# Mutating an antibody Fv against an acyl carrier protein

The target is an acyl carrier protein from Bacteroidota, a member of the family that carries growing acyl chains between enzymes.

Target sequence: MKEELLYKIAEILEEDEITIEDELNGFDEWDSLTGLSIIALVDSEYNKTLSNEQIKQFVTVGDLVAFILE

The site is an acidic surface made mainly of the target's first helix and the long stretch of loop that follows it. The binder is an antibody Fv, with residues numbered sequentially along each chain rather than by an antibody scheme.

Starting design: VH: EVQLVESGGGLVQPGGSLRLSCAASGFTFTGPRTNWVRQAPGKGLEWVSYIKSRSSKIYYADSVKGRFTISRDNAKNSLYLQMNSLRAEDTAVYYCARKEYIVLELQAFTIIKYWGQGTLVTVSS VL: DIVMTQSPLSLPVTPGEPASISCRSSQSLLKSNGYNRLDWYLQKPGQSPQLLIYLASNRLSGVPDRFSGSGSGTDFTLKISRVEAEDVGVYYCMQSLGPPTFGQGTRLEIK

The predicted pose of the binder on its target:
């Protein structure tokens, strides 16, 4: 569950390696397009609504994962 | 089932050009990164280039910078390598190779798991 | 670039005997998360490379347990406890900390 989500986030970010401690702003691919992809993932597979405003407030991968799985 | 098929290899004179293609099936091309790796006859493996699917970030080995251009067409599920100003040292089997993600202890990593059968490029005067 | 150096470059082995291949990197492959970005590949004659070991010591599913990887930092070892005829080919270590680079290859042959 947490591992499956981490896999999907890594796919969206196209990073060779991510951890829950990694800062989102440290990834080359962290931008509005990947933010929209995460919003779509959360809506379709986790049945939650995530706004653009909310996604910009997360600092780490762990913050994002914790929100999605609550 | 994941499959990668390279094409476009052949014989070319020094200074010439070729365009290689890698057709992918069994996965969406917007996922893990796909690379070009080459192997000169009787020699080892040499990474050549890769491109990220969601950005214009493109990476080349120093030996090919300025001469080779990698590109992708997500609608056709294909990766391309345009090779210009070819040299004898570029003679090799060219593979496309695709990464897959794995997760261990709350960390995601990539591994290069899937390889095509390769296409031979011969640069000879 | 990170330089990967393998030894030996040629390894004749009697079937049933162990084999050991060394790989050394020009800089540490150990990340702060405790994982080494070092993978091992086998290229059998006439075939494309295939992954055996990832992150220094993890066998890919389907790889026989006679293959094992060990090491950390700059020094890594691939071991085959009992070499079989199907193990013939060229073994490569590869680093994935930066743009990938491969060792020169170790050619394993049955003598």
């Amino acid at each position: 569950m947490k591992e499956e989500l981490l896999y999907k986030i890594a796919e969206i970010l196209e990073e060779d390696e991510i951890t829950i401690e990694d800062e989102l702003n440290g990834f080359d691919e962290w931008d509005s397009l990947t933010g929209l992809s995460i919003i779509a993932l959360v809506d379709s597979e986790y049945n939650k609504t995530l706004s653009n405003e909310q996604i910009k407030q997360f600092v780490t991968v762990g913050d994002l994962v914790a929100f999605i799985l609550e | 089932e994941v499959q990668l098929v390279e094409s476009g290899g052949g014989l070319v004179q020094p200074g010439g050009s070729l365009r290689l293609s890698c057709a992918a099936s069994g996965f969406t091309f917007t996922g893990p990164r796909t690379n070009w790796v080459r192997q000169a006859p009787g020699k080892g493996l040499e990474w050549v280039s890769y491109i990220k699917s969601r950005s214009s970030k493109i990476y080349y080995a120093d030996s090919v910078k300025g001469r080779f251009t990698i590109s992708r067409d997500n609608a056709k599920n294909s990766l391309y390598l345009q090779m210009n100003s070819l040299r004898a040292e570029d003679t090799a089997v060219y593979y496309c190779a695709r990464k897959e993600y794995i997760v261990l202890e709350l960390q995601a990593f990539t591994i290069i798991k899937y390889w095509g059968q390769g296409t031979l490029v011969t640069v000879s005067s | 670039d990170i330089v990967m150096t393998q030894s030996p470059l040629s390894l004749p082995v009697t079937p049933g005997e162990p084999a050991s291949i060394s790989c050394r990197s020009s800089q540490s492959l150990l990340k702060s998360n405790g994982y080494n970005r070092l993978d091992w590949y086998l290229q059998k004659p006439g075939q494309s490379p295939q992954l055996l070991i990832y992150l220094a010591s993890n066998r890919l599913s389907g790889v026989p347990d006679r293959f094992s990887g060990s090491g950390s930092g700059t020094d890594f070892t691939l071991k085959i406890s009992r070499v079989e005829a199907e193990d013939v080919g060229v073994y490569y270590c590869m680093q994935s900390l930066g743009p990938p680079t491969f060792g020169q290859g170790t050619r394993l042959e049955i003598k």

All structures and changes in binding here come from computation, and none has been measured at the bench. Each step mutates the working design, meaning the best one so far, and is compared with it.

## Step 1: heavy-chain S55->I

Heavy-chain S55, in CDR-H2, hydrogen-bonds to target E29. With isoleucine in its place, predicted affinity stays about the same, and serine is kept. Isoleucine has no hydroxyl and simply rests against E29, which suggests that the hydrogen bond contributes little or that the new contact offsets its loss.

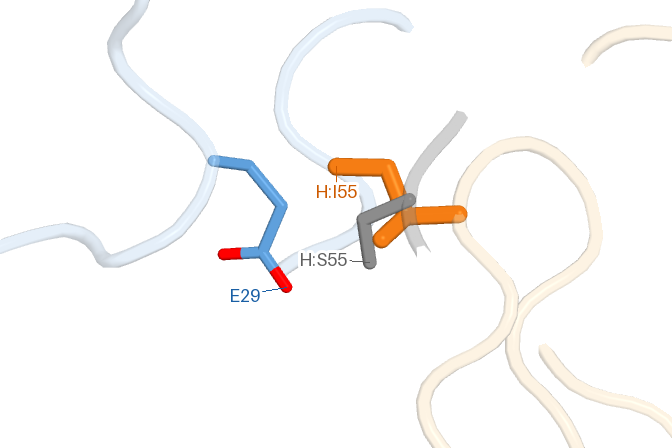
Heavy-chain S55->I beside target E29, with the old side chain gray, the new one orange and the target blue. The close-ups each come from a single predicted structure, whose polar contacts are dashed; a bond that most other predictions lack is treated as absent in the text.

## Step 2: heavy-chain K52->A

Heavy-chain K52, also in CDR-H2, lies against target E14 and forms salt bridges with E15 and E29. The alanine variant performs comparably in silico and is not adopted. Alanine only grazes E14, and heavy-chain S55 and T110 lose hydrogen bonds. New ones may compensate: heavy-chain G31 and R54 bond to target E11, and heavy-chain Y50 to target D16.

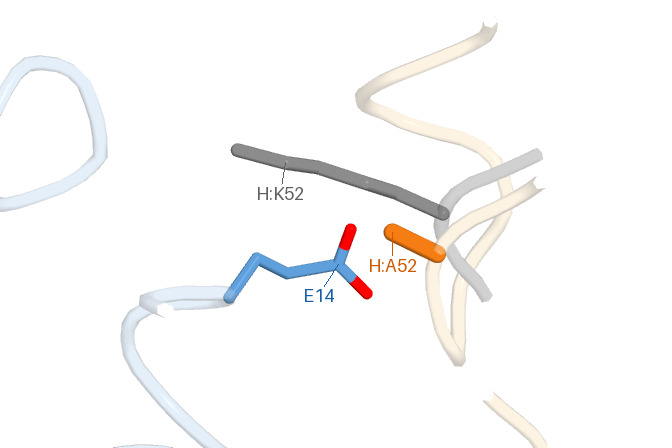
Heavy-chain K52->A near target E14, with the old binder laid onto the new pose.

## Step 3: heavy-chain Y101->K

In CDR-H3, heavy-chain Y101 touches target Y7, A10, E11 and E15 and hydrogen-bonds to the backbone of A10 and E15. Predicted affinity decreases with lysine, so tyrosine stays. The variant cannot be placed reliably on the target. A long, flexible, charged side chain may fit poorly against the helix, even with acidic residues nearby.

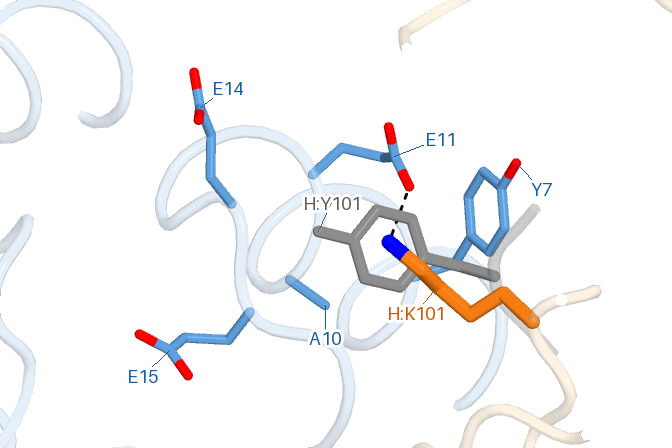
Heavy-chain Y101->K among target Y7, A10, E11, E14 and E15.

## Step 4: heavy-chain A108->N

The backbone of heavy-chain A108, in CDR-H3, hydrogen-bonds to that of target I18. Asparagine underperforms in silico and is dropped. Its binding geometry is too uncertain to read contacts from, but backbones this close together plausibly leave little room for a larger side chain.

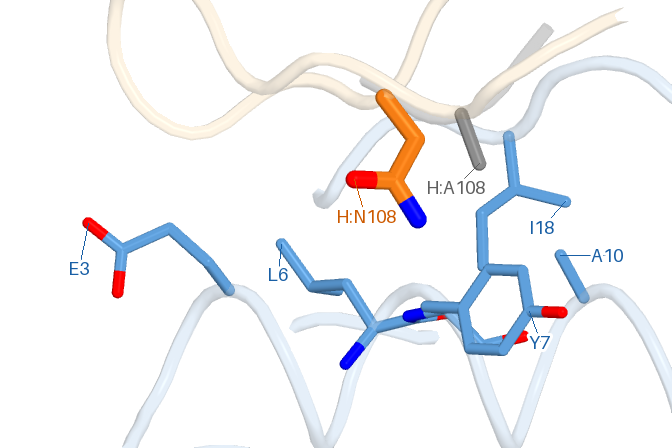
Heavy-chain A108->N with target E3, L6, Y7, A10 and I18.

## Step 5: heavy-chain S55->D/K99->R/T110->H

Heavy-chain S55 bonds to target E29, while the CDR-H3 residues converge on target D16. Heavy-chain K99 forms a salt bridge with it, and heavy-chain T110 adds close contact and hydrogen bonding, including between backbones.

Together the mutations decrease predicted affinity, and none is kept. No dependable model of the complex emerges. Aspartate might repel E29, or the bulkier arginine and histidine might crowd D16, but these effects cannot be separated.

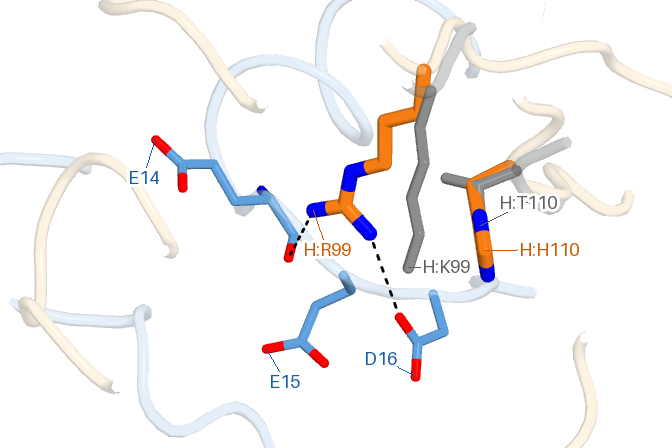
Heavy-chain K99->R/T110->H near target E14, E15 and D16.

## Step 6: heavy-chain S53->N/Y101->G/L106->Y

Heavy-chain S53, in CDR-H2, hydrogen-bonds to target E14 through backbone and side chain. In CDR-H3, Y101 covers the end of the target's first helix, and L106 touches target K2 and I20.

The variant underperforms the working design in silico and is discarded. Its placement is uncertain. Glycine removes a side chain and may loosen the loop, though either of the other mutations could be responsible.

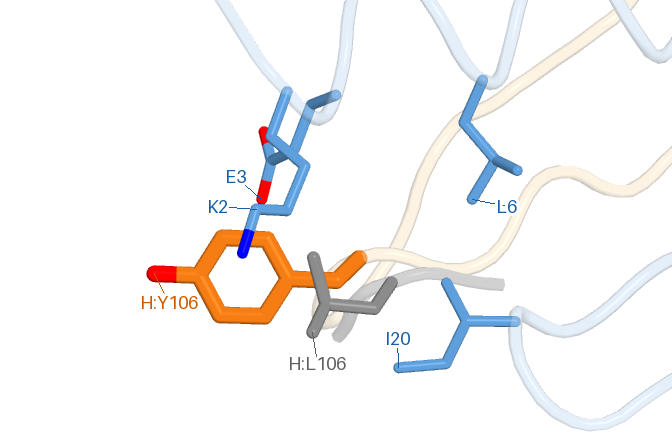
Heavy-chain L106->Y near target K2, E3, L6 and I20, with the variant laid onto the earlier design's pose.

## Step 7: heavy-chain Y101->N

Asparagine now replaces the heavy-chain tyrosine that spans target Y7, A10, E11 and E15. Predicted affinity is essentially unchanged, and the working design retains Y101.

Asparagine still touches target Y7 and A10 but lacks the hydrogen bonds to the backbone. Elsewhere, heavy-chain F29, R54 and E100 gain contacts with target E11, E29 and Y7 respectively, while heavy-chain L106 leaves target I20. The ring thus seems replaceable, and lysine's trouble probably lay in its own length or charge.

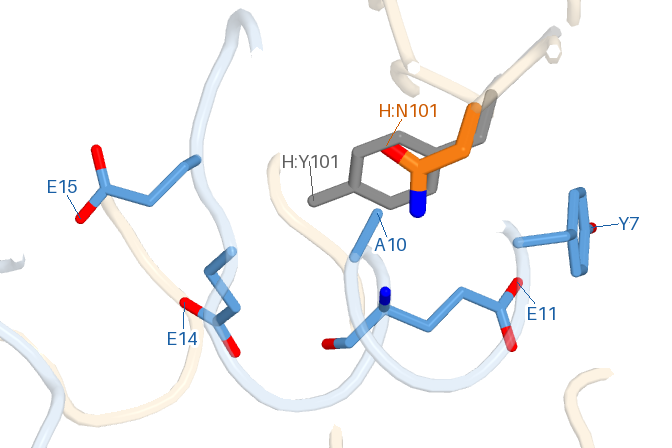
Heavy-chain Y101->N among target Y7, A10, E11, E14 and E15.

## Step 8: heavy-chain F109->P

Heavy-chain F109, in CDR-H3, leans against target E17. Proline decreases predicted affinity and is not carried forward. The resulting pose is unreliable, but chemistry offers a possible reason. Proline removes the aromatic surface and constrains the chain between heavy-chain A108 and T110, both of which pair with the target's backbone.

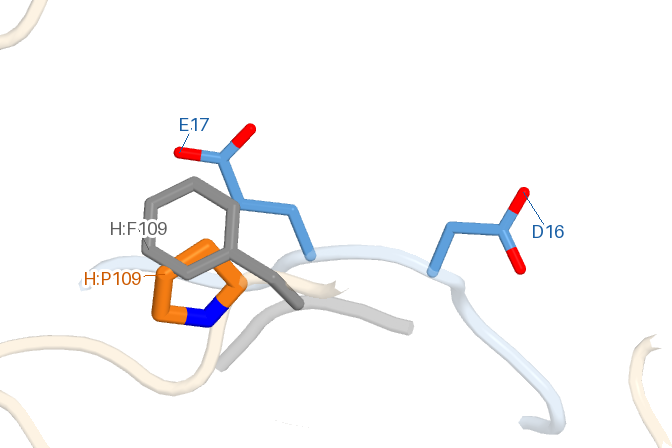
Heavy-chain F109->P beside target D16 and E17.

## Step 9: heavy-chain T110->N

Heavy-chain T110 sits against target D16, hydrogen-bonding through both backbone and side chain. The asparagine variant outperforms it in silico and becomes the working design.

Asparagine keeps the backbone bond and the close contact but loses the side-chain bond. Heavy-chain R33 shifts its salt bridge from target D16 to E11, and light-chain R37 meets target E17. The gain may come from this rearrangement, since the local contacts do not explain it.

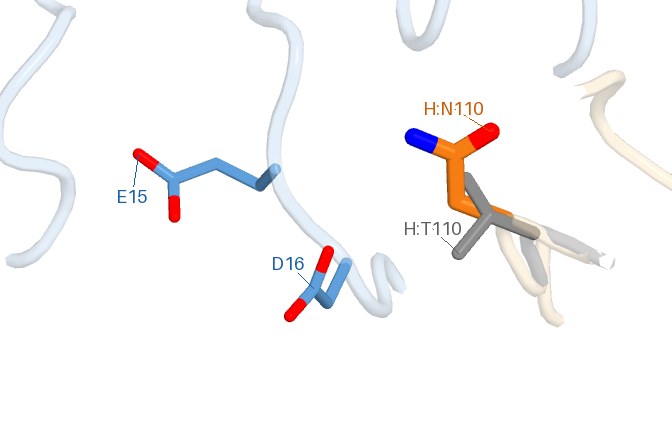
Heavy-chain T110->N beside target E15 and D16.

## Step 10: heavy-chain T30->Y

Heavy-chain T30, in CDR-H1, has no lasting contact with the target. Tyrosine leaves predicted affinity about level and is not adopted at this step. It reaches target I12, and heavy-chain R54 now touches target L33, but these additions apparently count for little.

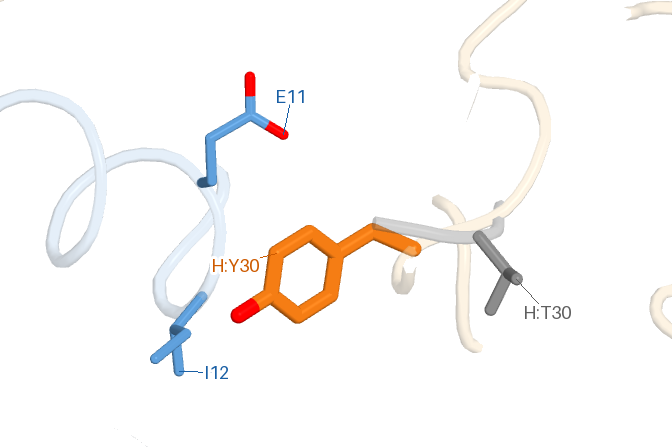
Heavy-chain T30->Y near target E11 and I12.

## Step 11: heavy-chain V103->I

Heavy-chain V103, in CDR-H3, contacts target E3 and Y7 on the first helix. Predicted affinity increases with isoleucine, which joins the working design. It keeps these contacts and also reaches target L6. The extra carbon probably fills a little hydrophobic space while preserving valine's branched shape.

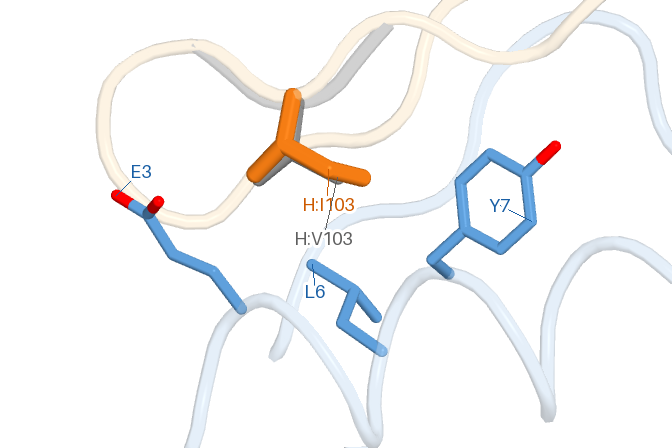
Heavy-chain V103->I against target E3, L6 and Y7.

## Step 12: heavy-chain F29->N

In the working design, heavy-chain F29 of CDR-H1 rests on target E11. Asparagine makes no appreciable difference in silico, so phenylalanine remains. The amide keeps the contact and adds a hydrogen bond to E11, perhaps an even trade for the lost ring.

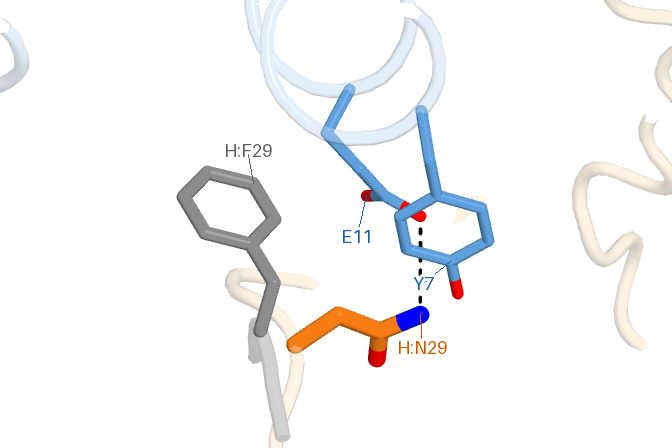
Heavy-chain F29->N near target Y7 and E11.

## Step 13: heavy-chain T30->Y/Q107->I and light-chain N33->T

Heavy-chain T30 still lacks a steady partner, and heavy-chain Q107, in CDR-H3, touches target T19. Light-chain N33, in CDR-L1, hydrogen-bonds to target E17. The combination outperforms the working design in silico, and all three mutations are carried forward.

Tyrosine lies across target E11 and I12, isoleucine keeps the T19 contact, and threonine keeps the bond to E17. Heavy-chain F29 moves from target E11 to I12, heavy-chain K52 gains a salt bridge with target E29, and light-chain R37 bonds to the backbone of target D16. Better coverage of the helix may help, but T30->Y alone was neutral earlier, and no single mutation can take the credit.

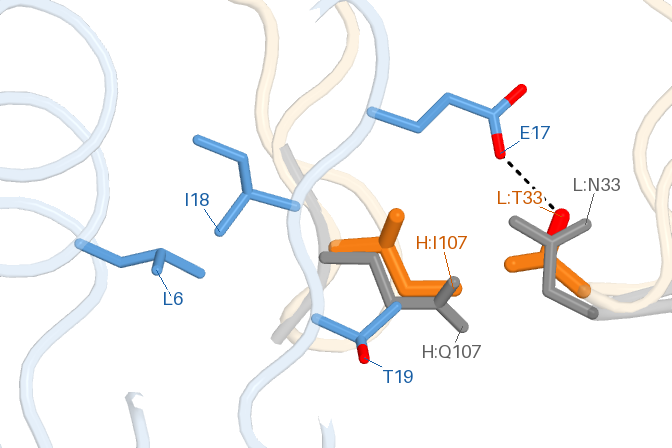
Heavy-chain Q107->I and light-chain N33->T with target L6, E17, I18 and T19.

## Step 14: heavy-chain I102->V

Heavy-chain I102 lies in CDR-H3 but makes no persistent contact with the target. Predicted affinity holds steady with valine, and isoleucine stays. Valine does not engage the target either, which probably explains why the lost carbon matters so little.

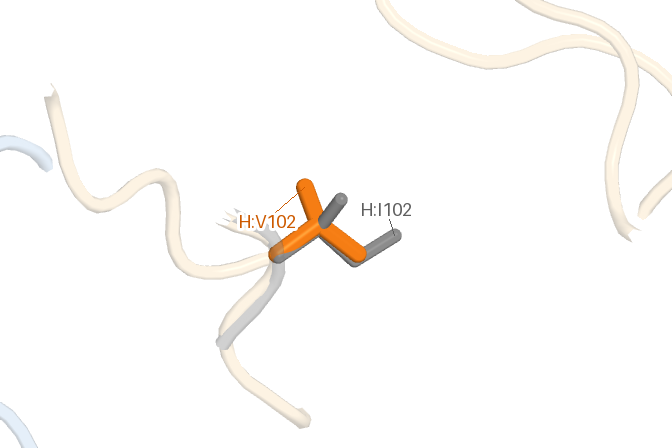
Heavy-chain I102->V, with no target residue close enough to be drawn.

## Step 15: heavy-chain P32->S/I102->V/A108->V

Neither heavy-chain P32, in CDR-H1, nor I102 steadily touches the target. Heavy-chain A108 contacts target L6 and pairs with the backbone of I18. Predicted affinity decreases sharply, and the variant is rejected.

Serine just brushes target E14, and heavy-chain V102 remains unengaged. Heavy-chain V108 keeps alanine's contacts and adds target A10. However, heavy-chain F29 loses its packing against target I12, heavy-chain Y101 against target E15, and light-chain R37 against target E17. Since I102->V alone was neutral, suspicion falls on crowding at heavy-chain position 108, a CDR-H1 loosened by losing proline, or both.

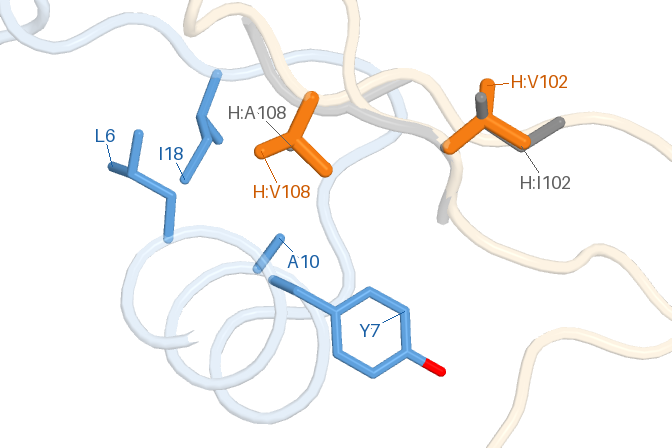
Heavy-chain I102->V/A108->V near target L6, Y7, A10 and I18.

## The final design

The best design comes from step 13 and far outperforms the start in silico. It carries heavy-chain T30->Y/V103->I/Q107->I/T110->N and light-chain N33->T, and its interface is predicted with confidence.

Final design: VH: EVQLVESGGGLVQPGGSLRLSCAASGFTFYGPRTNWVRQAPGKGLEWVSYIKSRSSKIYYADSVKGRFTISRDNAKNSLYLQMNSLRAEDTAVYYCARKEYIILELIAFNIIKYWGQGTLVTVSS VL: DIVMTQSPLSLPVTPGEPASISCRSSQSLLKSTGYNRLDWYLQKPGQSPQLLIYLASNRLSGVPDRFSGSGSGTDFTLKISRVEAEDVGVYYCMQSLGPPTFGQGTRLEIK

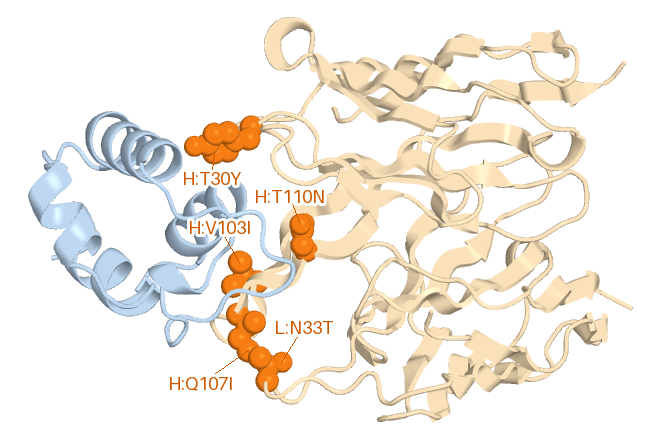
The whole final complex, with the target pale blue, the binder pale orange and the side chains that differ from the start as orange spheres.

## What this target wants from a binder

The predictions favor a CDR-H3 that pairs its backbone with target D16 and I18 through heavy-chain positions 110 and 108. They prefer asparagine to threonine at 110, and a small alanine at 108. Against the target's helix, they favor isoleucine at heavy-chain 103 and an uncharged residue, tyrosine or asparagine, at heavy-chain 101. Heavy-chain Y30 and I107 and light-chain T33 are supported as a set.

Around this core, basic side chains meet the target's acids. Heavy-chain R33, K52, R54, K57 and K99 face target E14, D16, D28, E29 and D31, while light-chain K31 and R37 face target E17. Not every polar contact appears necessary, since heavy-chain K52 and S55 each tolerate a nonpolar replacement.

On the heavy chain, the predictions argue against lysine at 101, proline at 109 and added bulk at 108. Changes at P32, S53, K99 and L106 call for caution, although they were tried only in combinations that underperformed in silico.